# Substitutions in a minibinder against a Leptolinea Fido domain protein

The target was a Fido domain-containing protein from Leptolinea. Its largely helical site combined hydrophobic patches with charged side chains and adjoining loops.

Target sequence: MTLYLTPQQVLFIHHRLMRETGGDIGLRDLNSLKTVLTRPGQLEKEKELYPGLYKKSAVLLDGLVKEHPFLEGNKRTAIAAVDLFLRINGQRLAADEMEMVRFVRKCAGSPVSLEFITAWVWQYARPLRPVNIASPSTV

Starting 82-residue minibinder: QEELLEELKEEFKEIAKDYIKSFIKNNKGGDDDSDDSKIKYLEDLLDNKSDILDLIMFESIVDILEVIKDMAKYNPEFLDDD

Structure prediction before any mutation:
């Protein structure tokens, strides 16, 4: 069962990001924030519109960079929110900083398909904690 | 820890104040009734005394914030268009 981000969690992260990395603390559009956070779990005729953790992550990333719910920091918040979304579901985003900058700028500045973003998230997602494989035995 | 939860509760109060102040400032000319309902929504949302940020989620947020701080530090031009 997928756990989803709440507006409180995203506002907390955005607030911290602006205070620690600079920028205006403000919402441009509250309804956009609510819509972006509800889309990953959206149902159509009782079926998930976006099945799978990585597709849901892509919908979240795309929504934050395209809908601009905040006055500033929508790209930073998109990366942070995707990583948090993965972490509450047992994974983490393992791209390095340069790759994160490159990719989120691409998503914000060009018409990138949802499938392309999904593949990127899949490529860099890792278990939040290493899968515990039994120690090598003398056998 | 109890100390961490108290700090988080105080931080949510500060967050509520900052977003409400920003919303009022950016809508200073509006007599729109929907603006009042948006302010009310933010007040109710951020007034919640929440156990939403449990210890595991807080540790994740700290780790994520450190990654984004490093990203911003080593890619300063990124902040210019964000």
């Amino acid at each position: 069962m997928t756990l989803y981000l709440t507006p409180q969690q995203v506002l907390f992260i955005h607030h911290r990001l602006m205070r620690e990395t600079g920028g205006d603390i403000g919402l441009r559009d509250l309804n956009s924030l609510k819509t972006v956070l509800t889309r990953p779990g959206q149902l159509e005729k009782e079926k998930e519109l976006y099945p799978g953790l990585y597709k849901k992550s892509a919908v979240l990333l795309d929504g934050l960079v395209k809908e601009h719910p905040f006055l500033e920091g929508n790209k930073r918040t998109a990366i942070a929110a995707v990583d948090l979304f993965l972490r509450i579901n047992g994974q983490r985003l393992a791209a390095d900083e340069m790759e994160m900058v490159r990719f989120v700028r691409k998503c914000a500045g060009s018409p990138v398909s949802l499938e392309f973003i999904t593949a990127w998230v899949w490529q860099y997602a890792r278990p939040l904690r290493p899968v515990n494989i039994a120690s090598p035995s003398t056998v | 820890q109890e100390e961490l939860l108290e700090e988080l509760k105080e931080e949510f109060k500060e967050i509520a104040k900052d977003y409400i102040k920003s919303f009022i400032k950016n809508n200073k000319g509006g007599d729109d009734d929907s603006d009042d309902s948006k302010i009310k929504y933010l007040e109710d949302l951020l007034d919640n005394k929440s156990d939403i940020l449990d210890l595991i989620m807080f540790e994740s947020i700290v780790d994520i914030l450190e990654v984004i701080k490093d990203m911003a530090k080593y890619n300063p031009e990124f902040l210019d268009d964000d």

All structures and all gains or losses in binding described here were computed, not measured. Each mutant was made from the incumbent, the best design up to that point.

## 1. Asn26 to Asp and Ile68 to Tyr

Binder Asn26 (helix 1) grazed target Leu71, while Ile68 (helix 3) lay against target Leu17, Arg76 and Ile79. Once both substitutions were introduced, predicted binding became far weaker. Tyr68 reached target Ala80 and Met100 but left Arg76. The ring may have been too bulky, although its effect was not isolated.

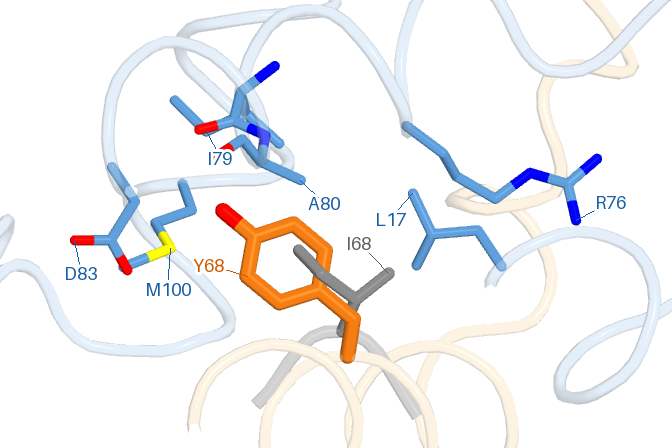
Ile68 to Tyr (old side chain gray, new orange) among target Leu17, Arg76, Ile79, Ala80 and Met100 (blue). These views use one predicted model apiece and draw its polar contacts as dashes; a bond that most other predictions lack is treated as absent in the text.

## 2. Ile68 to Leu

This substitution changed only the branching of the same isoleucine. When it was made, predicted binding went down. Leu68 kept target Leu17 and gained Ala80 but lost Arg76 and Ile79, suggesting that shape mattered as well as hydrophobicity.

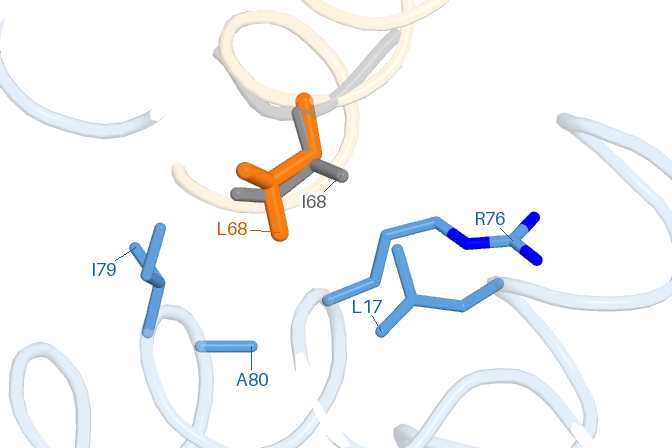
Ile68 to Leu beside target Leu17, Arg76, Ile79 and Ala80.

## 3. Tyr19 to His

Binder Tyr19 (helix 1) nestled among target Leu11, His14, His15, Phe70 and loop residues 25–27, hydrogen-bonding to the first three. The mutant was dropped as a poorer predicted binder. His19 retained only target Leu11, probably because its smaller, more polar ring underfilled the pocket.

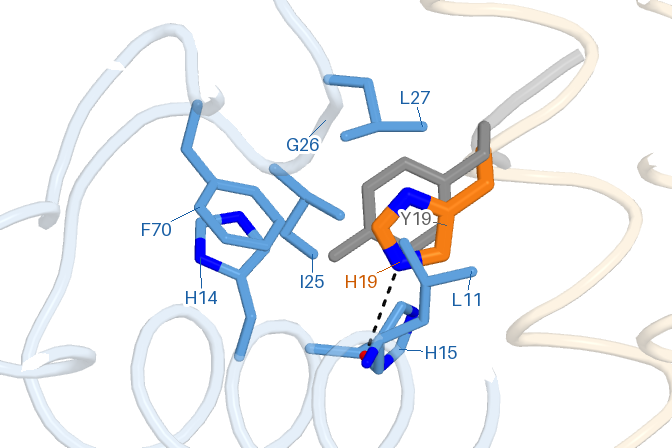
Tyr19 to His with target Leu11, His14, His15 and Phe70.

## 4. Asp63 to Gly and Asp82 to Arg

Binder Asp63 (helix 3) and terminal Asp82 formed salt bridges with target Arg87 and Arg76, respectively. With both replaced, the design became a much weaker predicted binder. Both bridges disappeared, along with terminal hydrogen bonds to target residues 73–76. Charge reversal near basic residues, or a helix loosened by glycine, could have contributed.

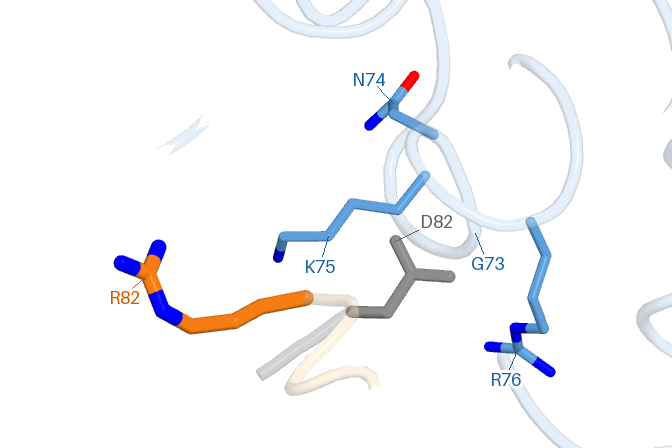
Asp82 to Arg near target Gly73, Asn74, Lys75 and Arg76.

## 5. Leu45 to Val and Leu79 to Tyr

Binder Leu45 (helix 2) touched target Pro7 and Gln8, and Leu79, in the C-terminal tail, touched target Arg76. When both were changed, computed binding fell sharply. Val45 kept its partners, whereas Tyr79 left the arginine and only brushed target Thr21. Lost tail packing and valine's low helix propensity were both plausible causes.

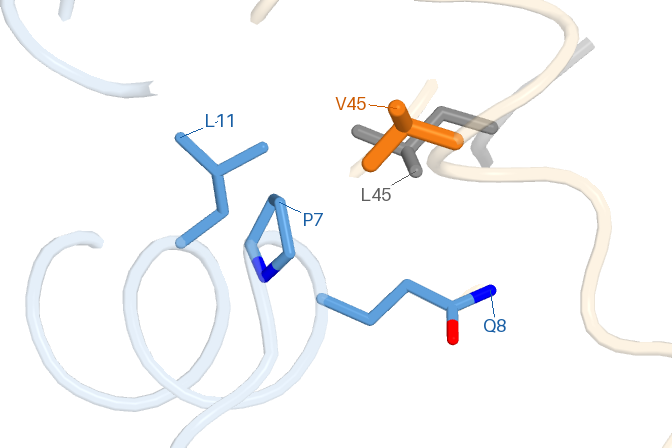
Leu45 to Val beside target Pro7, Gln8 and Leu11.

## 6. Tyr19 to Phe and Tyr41 to Glu

Binder Tyr19 occupied its pocket, and Tyr41 (helix 2) rested on target Leu30 and Lys34. This mutant was predicted to bind better and became the incumbent. Phe19 preserved the packing without hydrogen bonds, suggesting that the hydroxyl was dispensable. Glu41 added a salt bridge to target Lys34, though either substitution could have driven the gain.

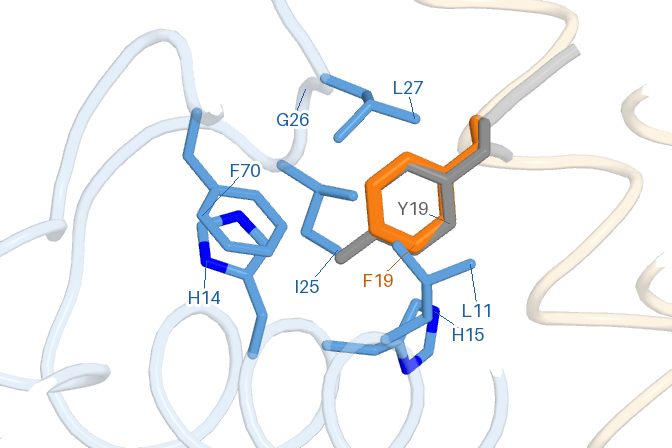
Tyr19 to Phe among target Leu11, His14, Ile25, Leu27 and Phe70.

## 7. Ile56 to Gln and Phe78 to Ile

Binder Ile56 (helix 3) had no stable target contact, while Phe78 (tail) touched target Lys75, Arg76, Val101, Val104 and Arg105. Once both were substituted, modelled binding became tighter, and the pair was carried forward. Both new side chains merely skimmed the target, so their contacts did not explain the gain. Elsewhere, binder Ile68 and Met71 added packing.

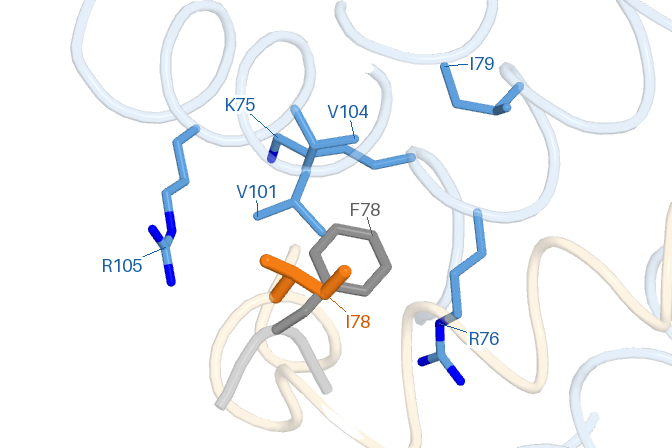
Phe78 to Ile near target Lys75, Arg76, Val101, Val104 and Arg105.

## 8. Leu45 to Met and Ile52 to Trp

Binder Leu45 now met target Pro7, Gln8 and Leu30, and loop residue Ile52 met target Gln8 and Gln9. With these substitutions, predicted binding declined. Both positions kept their partners, leaving the loss unexplained.

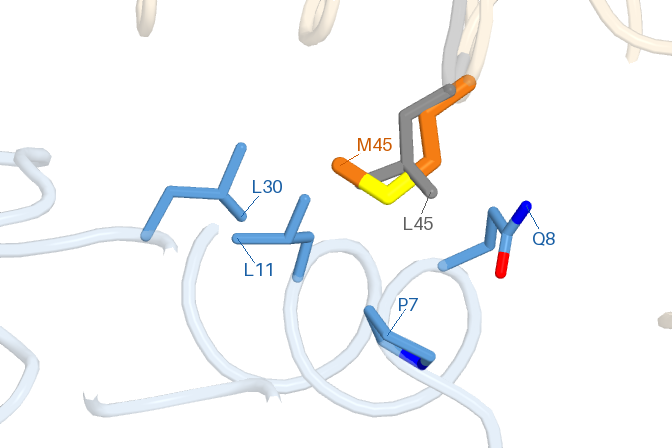
Leu45 to Met with target Pro7, Gln8, Leu11 and Leu30.

## 9. Ile61 to Leu and Asp82 to Trp

Binder Ile61 (helix 3) contacted target Phe12, Ile13 and Leu84, while Asp82 now hydrogen-bonded to target Asn74. The mutant was discarded for weaker predicted binding. Leu61 retained only target Phe12, and Trp82 traded the hydrogen bond for packing against target Lys75, Arg76, Ile79 and Val104. That added surface apparently did not offset the losses.

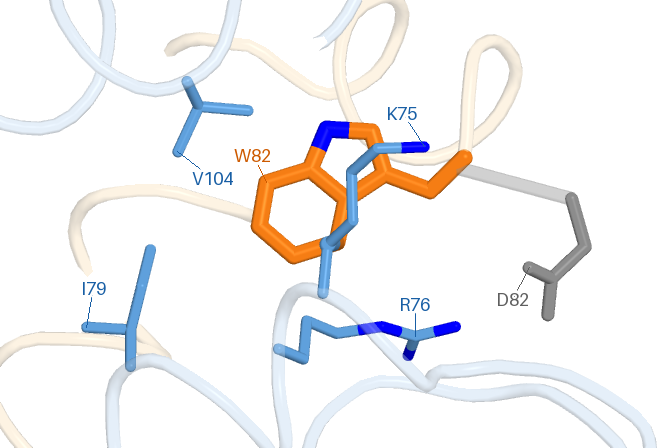
Asp82 to Trp near target Lys75, Arg76, Ile79 and Val104, with the old binder overlaid on the new pose.

## 10. Leu79 to Lys

Binder Leu79 lay against target Thr21 and Arg76. Once lysine was introduced, the design became a tighter predicted binder and the new incumbent. Lys79 still touched target Arg76 and hydrogen-bonded to the Thr21 backbone. Its aliphatic stem probably preserved packing while its amine supplied a polar anchor.

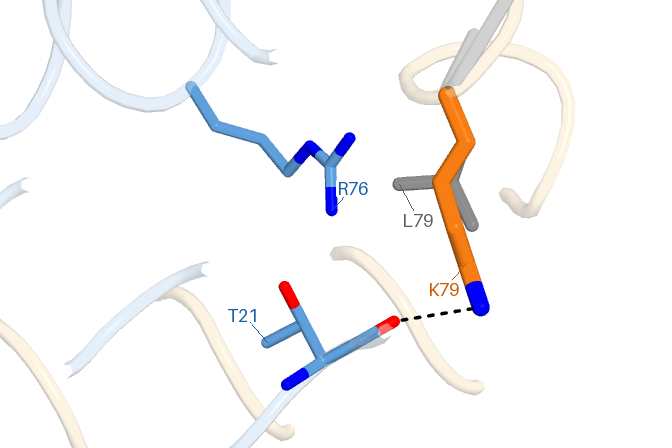
Leu79 to Lys beside target Thr21 and Arg76.

## 11. Glu11 to Ala and Asn75 to Arg

Binder Glu11 (helix 1) touched target Phe12 and paired with Arg16, while Asn75 (tail) touched target Val101. When both were replaced, computed binding went down. Ala11 lost the salt bridge and Arg75 found no lasting partner, so either could have been responsible.

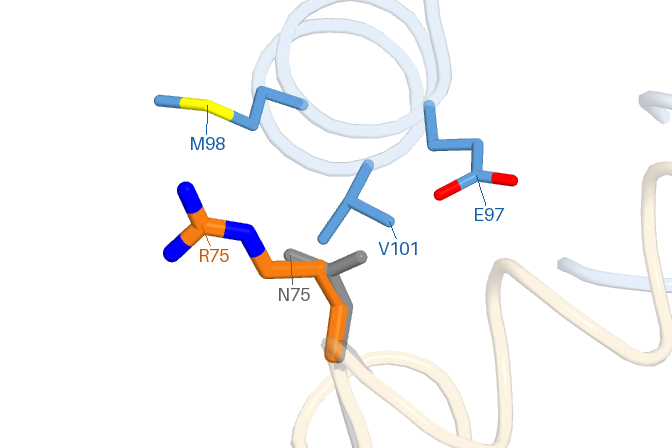
Asn75 to Arg near target Glu97, Met98 and Val101.

## 12. Leu8 to Phe and Leu53 to Val

Binder Leu8 (helix 1) and Leu53 (loop) both leaned on target Phe12. The mutant was predicted to bind worse and was set aside. Phe8 kept that contact but the shorter Val53 did not, possibly loosening the hydrophobic cluster around the target ring.

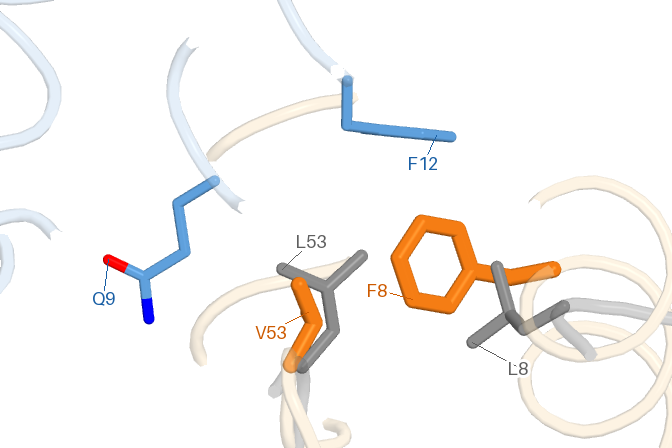
Leu53 to Val and Leu8 to Phe with target Gln9 and Phe12.

## 13. Ile52 to Trp and Met71 to Tyr

Binder Ile52 contacted target Gln8 and Gln9, and Met71 (helix 3) contacted target Ile79, Glu97, Met100 and Val101. With both aromatics introduced, modelled binding became far weaker. Trp52 gained target Phe12, while Tyr71 gained target Met98 but lost Ile79 and Met100. Flexible methionine may have fitted better, but neither substitution was tested alone.

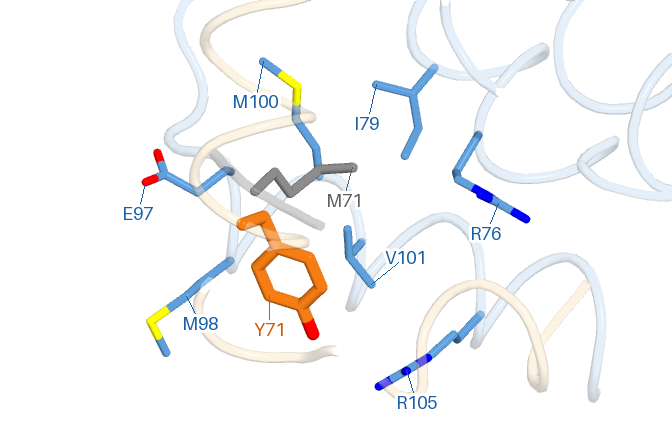
Met71 to Tyr among target Ile79, Glu97, Met98, Met100 and Val101.

## 14. Leu8 to Phe

Binder Leu8, which touched target Phe12, was now changed alone. When this was done, predicted binding fell steeply. Phe8 held no stable contact, and binder Phe58 also left target Phe12, suggesting that extra bulk disturbed the cluster. Why the loss was milder alongside Val53 was unclear, though that smaller residue may have made room.

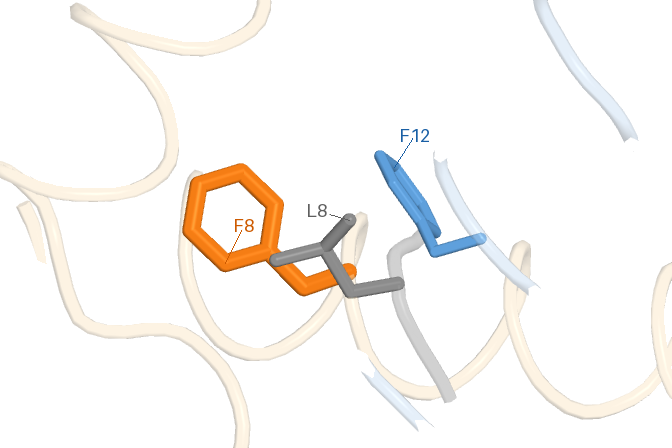
Leu8 to Phe near target Phe12.

## 15. Ile64 to Lys and Glu77 to Val

Binder Ile64 (helix 3) sat among target Ala80, Asp83, Leu84 and Arg87, while Glu77 (tail) touched target Val101 and Arg105. The mutant was rejected, with far poorer predicted binding. Lys64 made only a hydrogen bond from its backbone to target Arg87, and Val77 kept only target Arg105. Charge was probably ill suited to the isoleucine's niche, although both substitutions may have contributed.

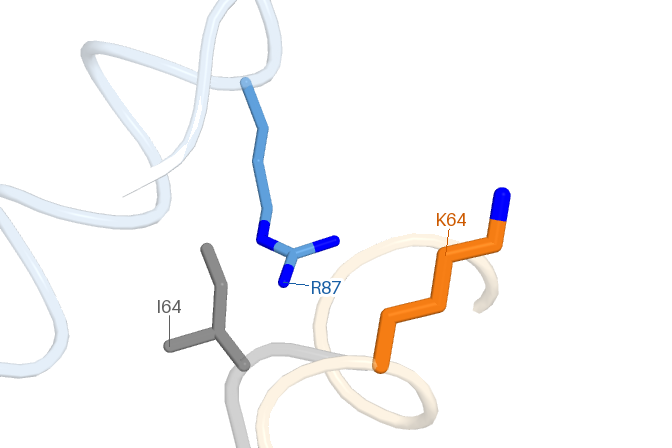
Ile64 to Lys near target Arg87, with the old binder overlaid on the new pose.

## 16. Ser60 to Pro and Asp80 to Phe

Binder Ser60 (helix 3) lightly touched target Leu84 and Arg87, and the backbone of Asp80 (tail) hydrogen-bonded to target Lys75. Once both were substituted, predicted binding became much weaker. Pro60 met target Arg87 and Ile88, and Phe80 packed broadly around target Arg76 and Val101, but the pose shifted and contacts with target Leu11 and Phe12 were lost. Proline may have distorted the helix, or phenylalanine may have repositioned the tail.

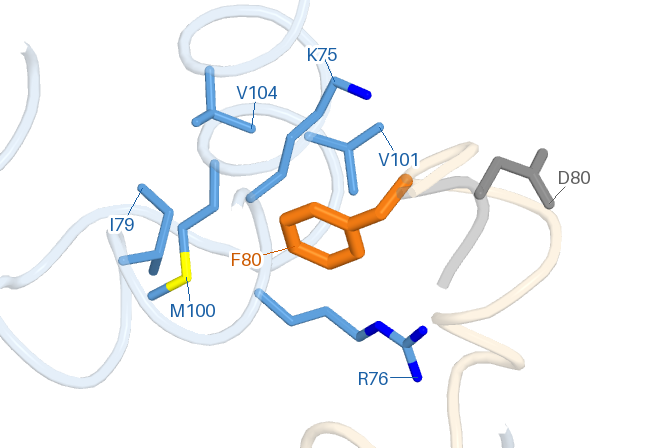
Asp80 to Phe near target Lys75, Arg76, Met100 and Val101, with the old binder overlaid on the new pose.

## The best design

Mutant 10 was the best overall and was predicted to bind far better than the start. It carried Tyr19 to Phe, Tyr41 to Glu, Ile56 to Gln, Phe78 to Ile and Leu79 to Lys.

Final sequence: QEELLEELKEEFKEIAKDFIKSFIKNNKGGDDDSDDSKIKELEDLLDNKSDILDLQMFESIVDILEVIKDMAKYNPEIKDDD

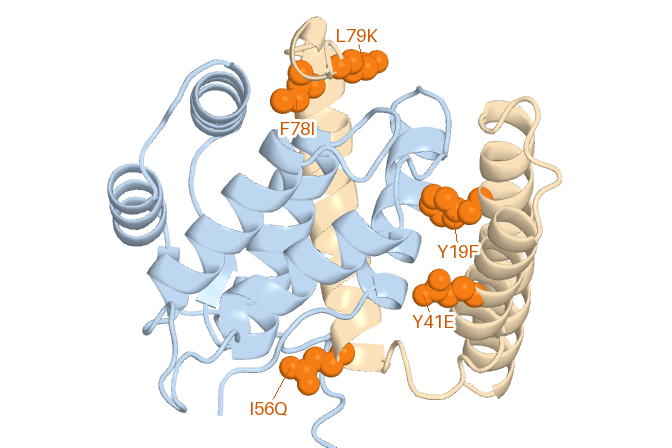
The final complex, with the target pale blue, the binder pale orange and the substituted side chains as orange spheres.

## What the target favored

The predictions favored closely fitted hydrophobic side chains along binder helix 3: isoleucine at 61, 64 and 68, and methionine at 71. They also favored a six-membered aromatic ring at binder position 19, and leucines at 8 and 53 around target Phe12. The preferred polar arrangement paired acidic binder residues 11, 41 and 63 with target Arg16, Lys34 and Arg87, and let binder Lys79 reach the target backbone.

The clearest binder substitutions to avoid were Leu8 to Phe, Tyr19 to His and Ile68 to Leu, each tested alone. Less directly, paired substitutions argued against aromatics at 68 or 71, lysine at 64, glycine or proline in helix 3, and large aromatics at 52 or at the end of the tail, even where these added contacts.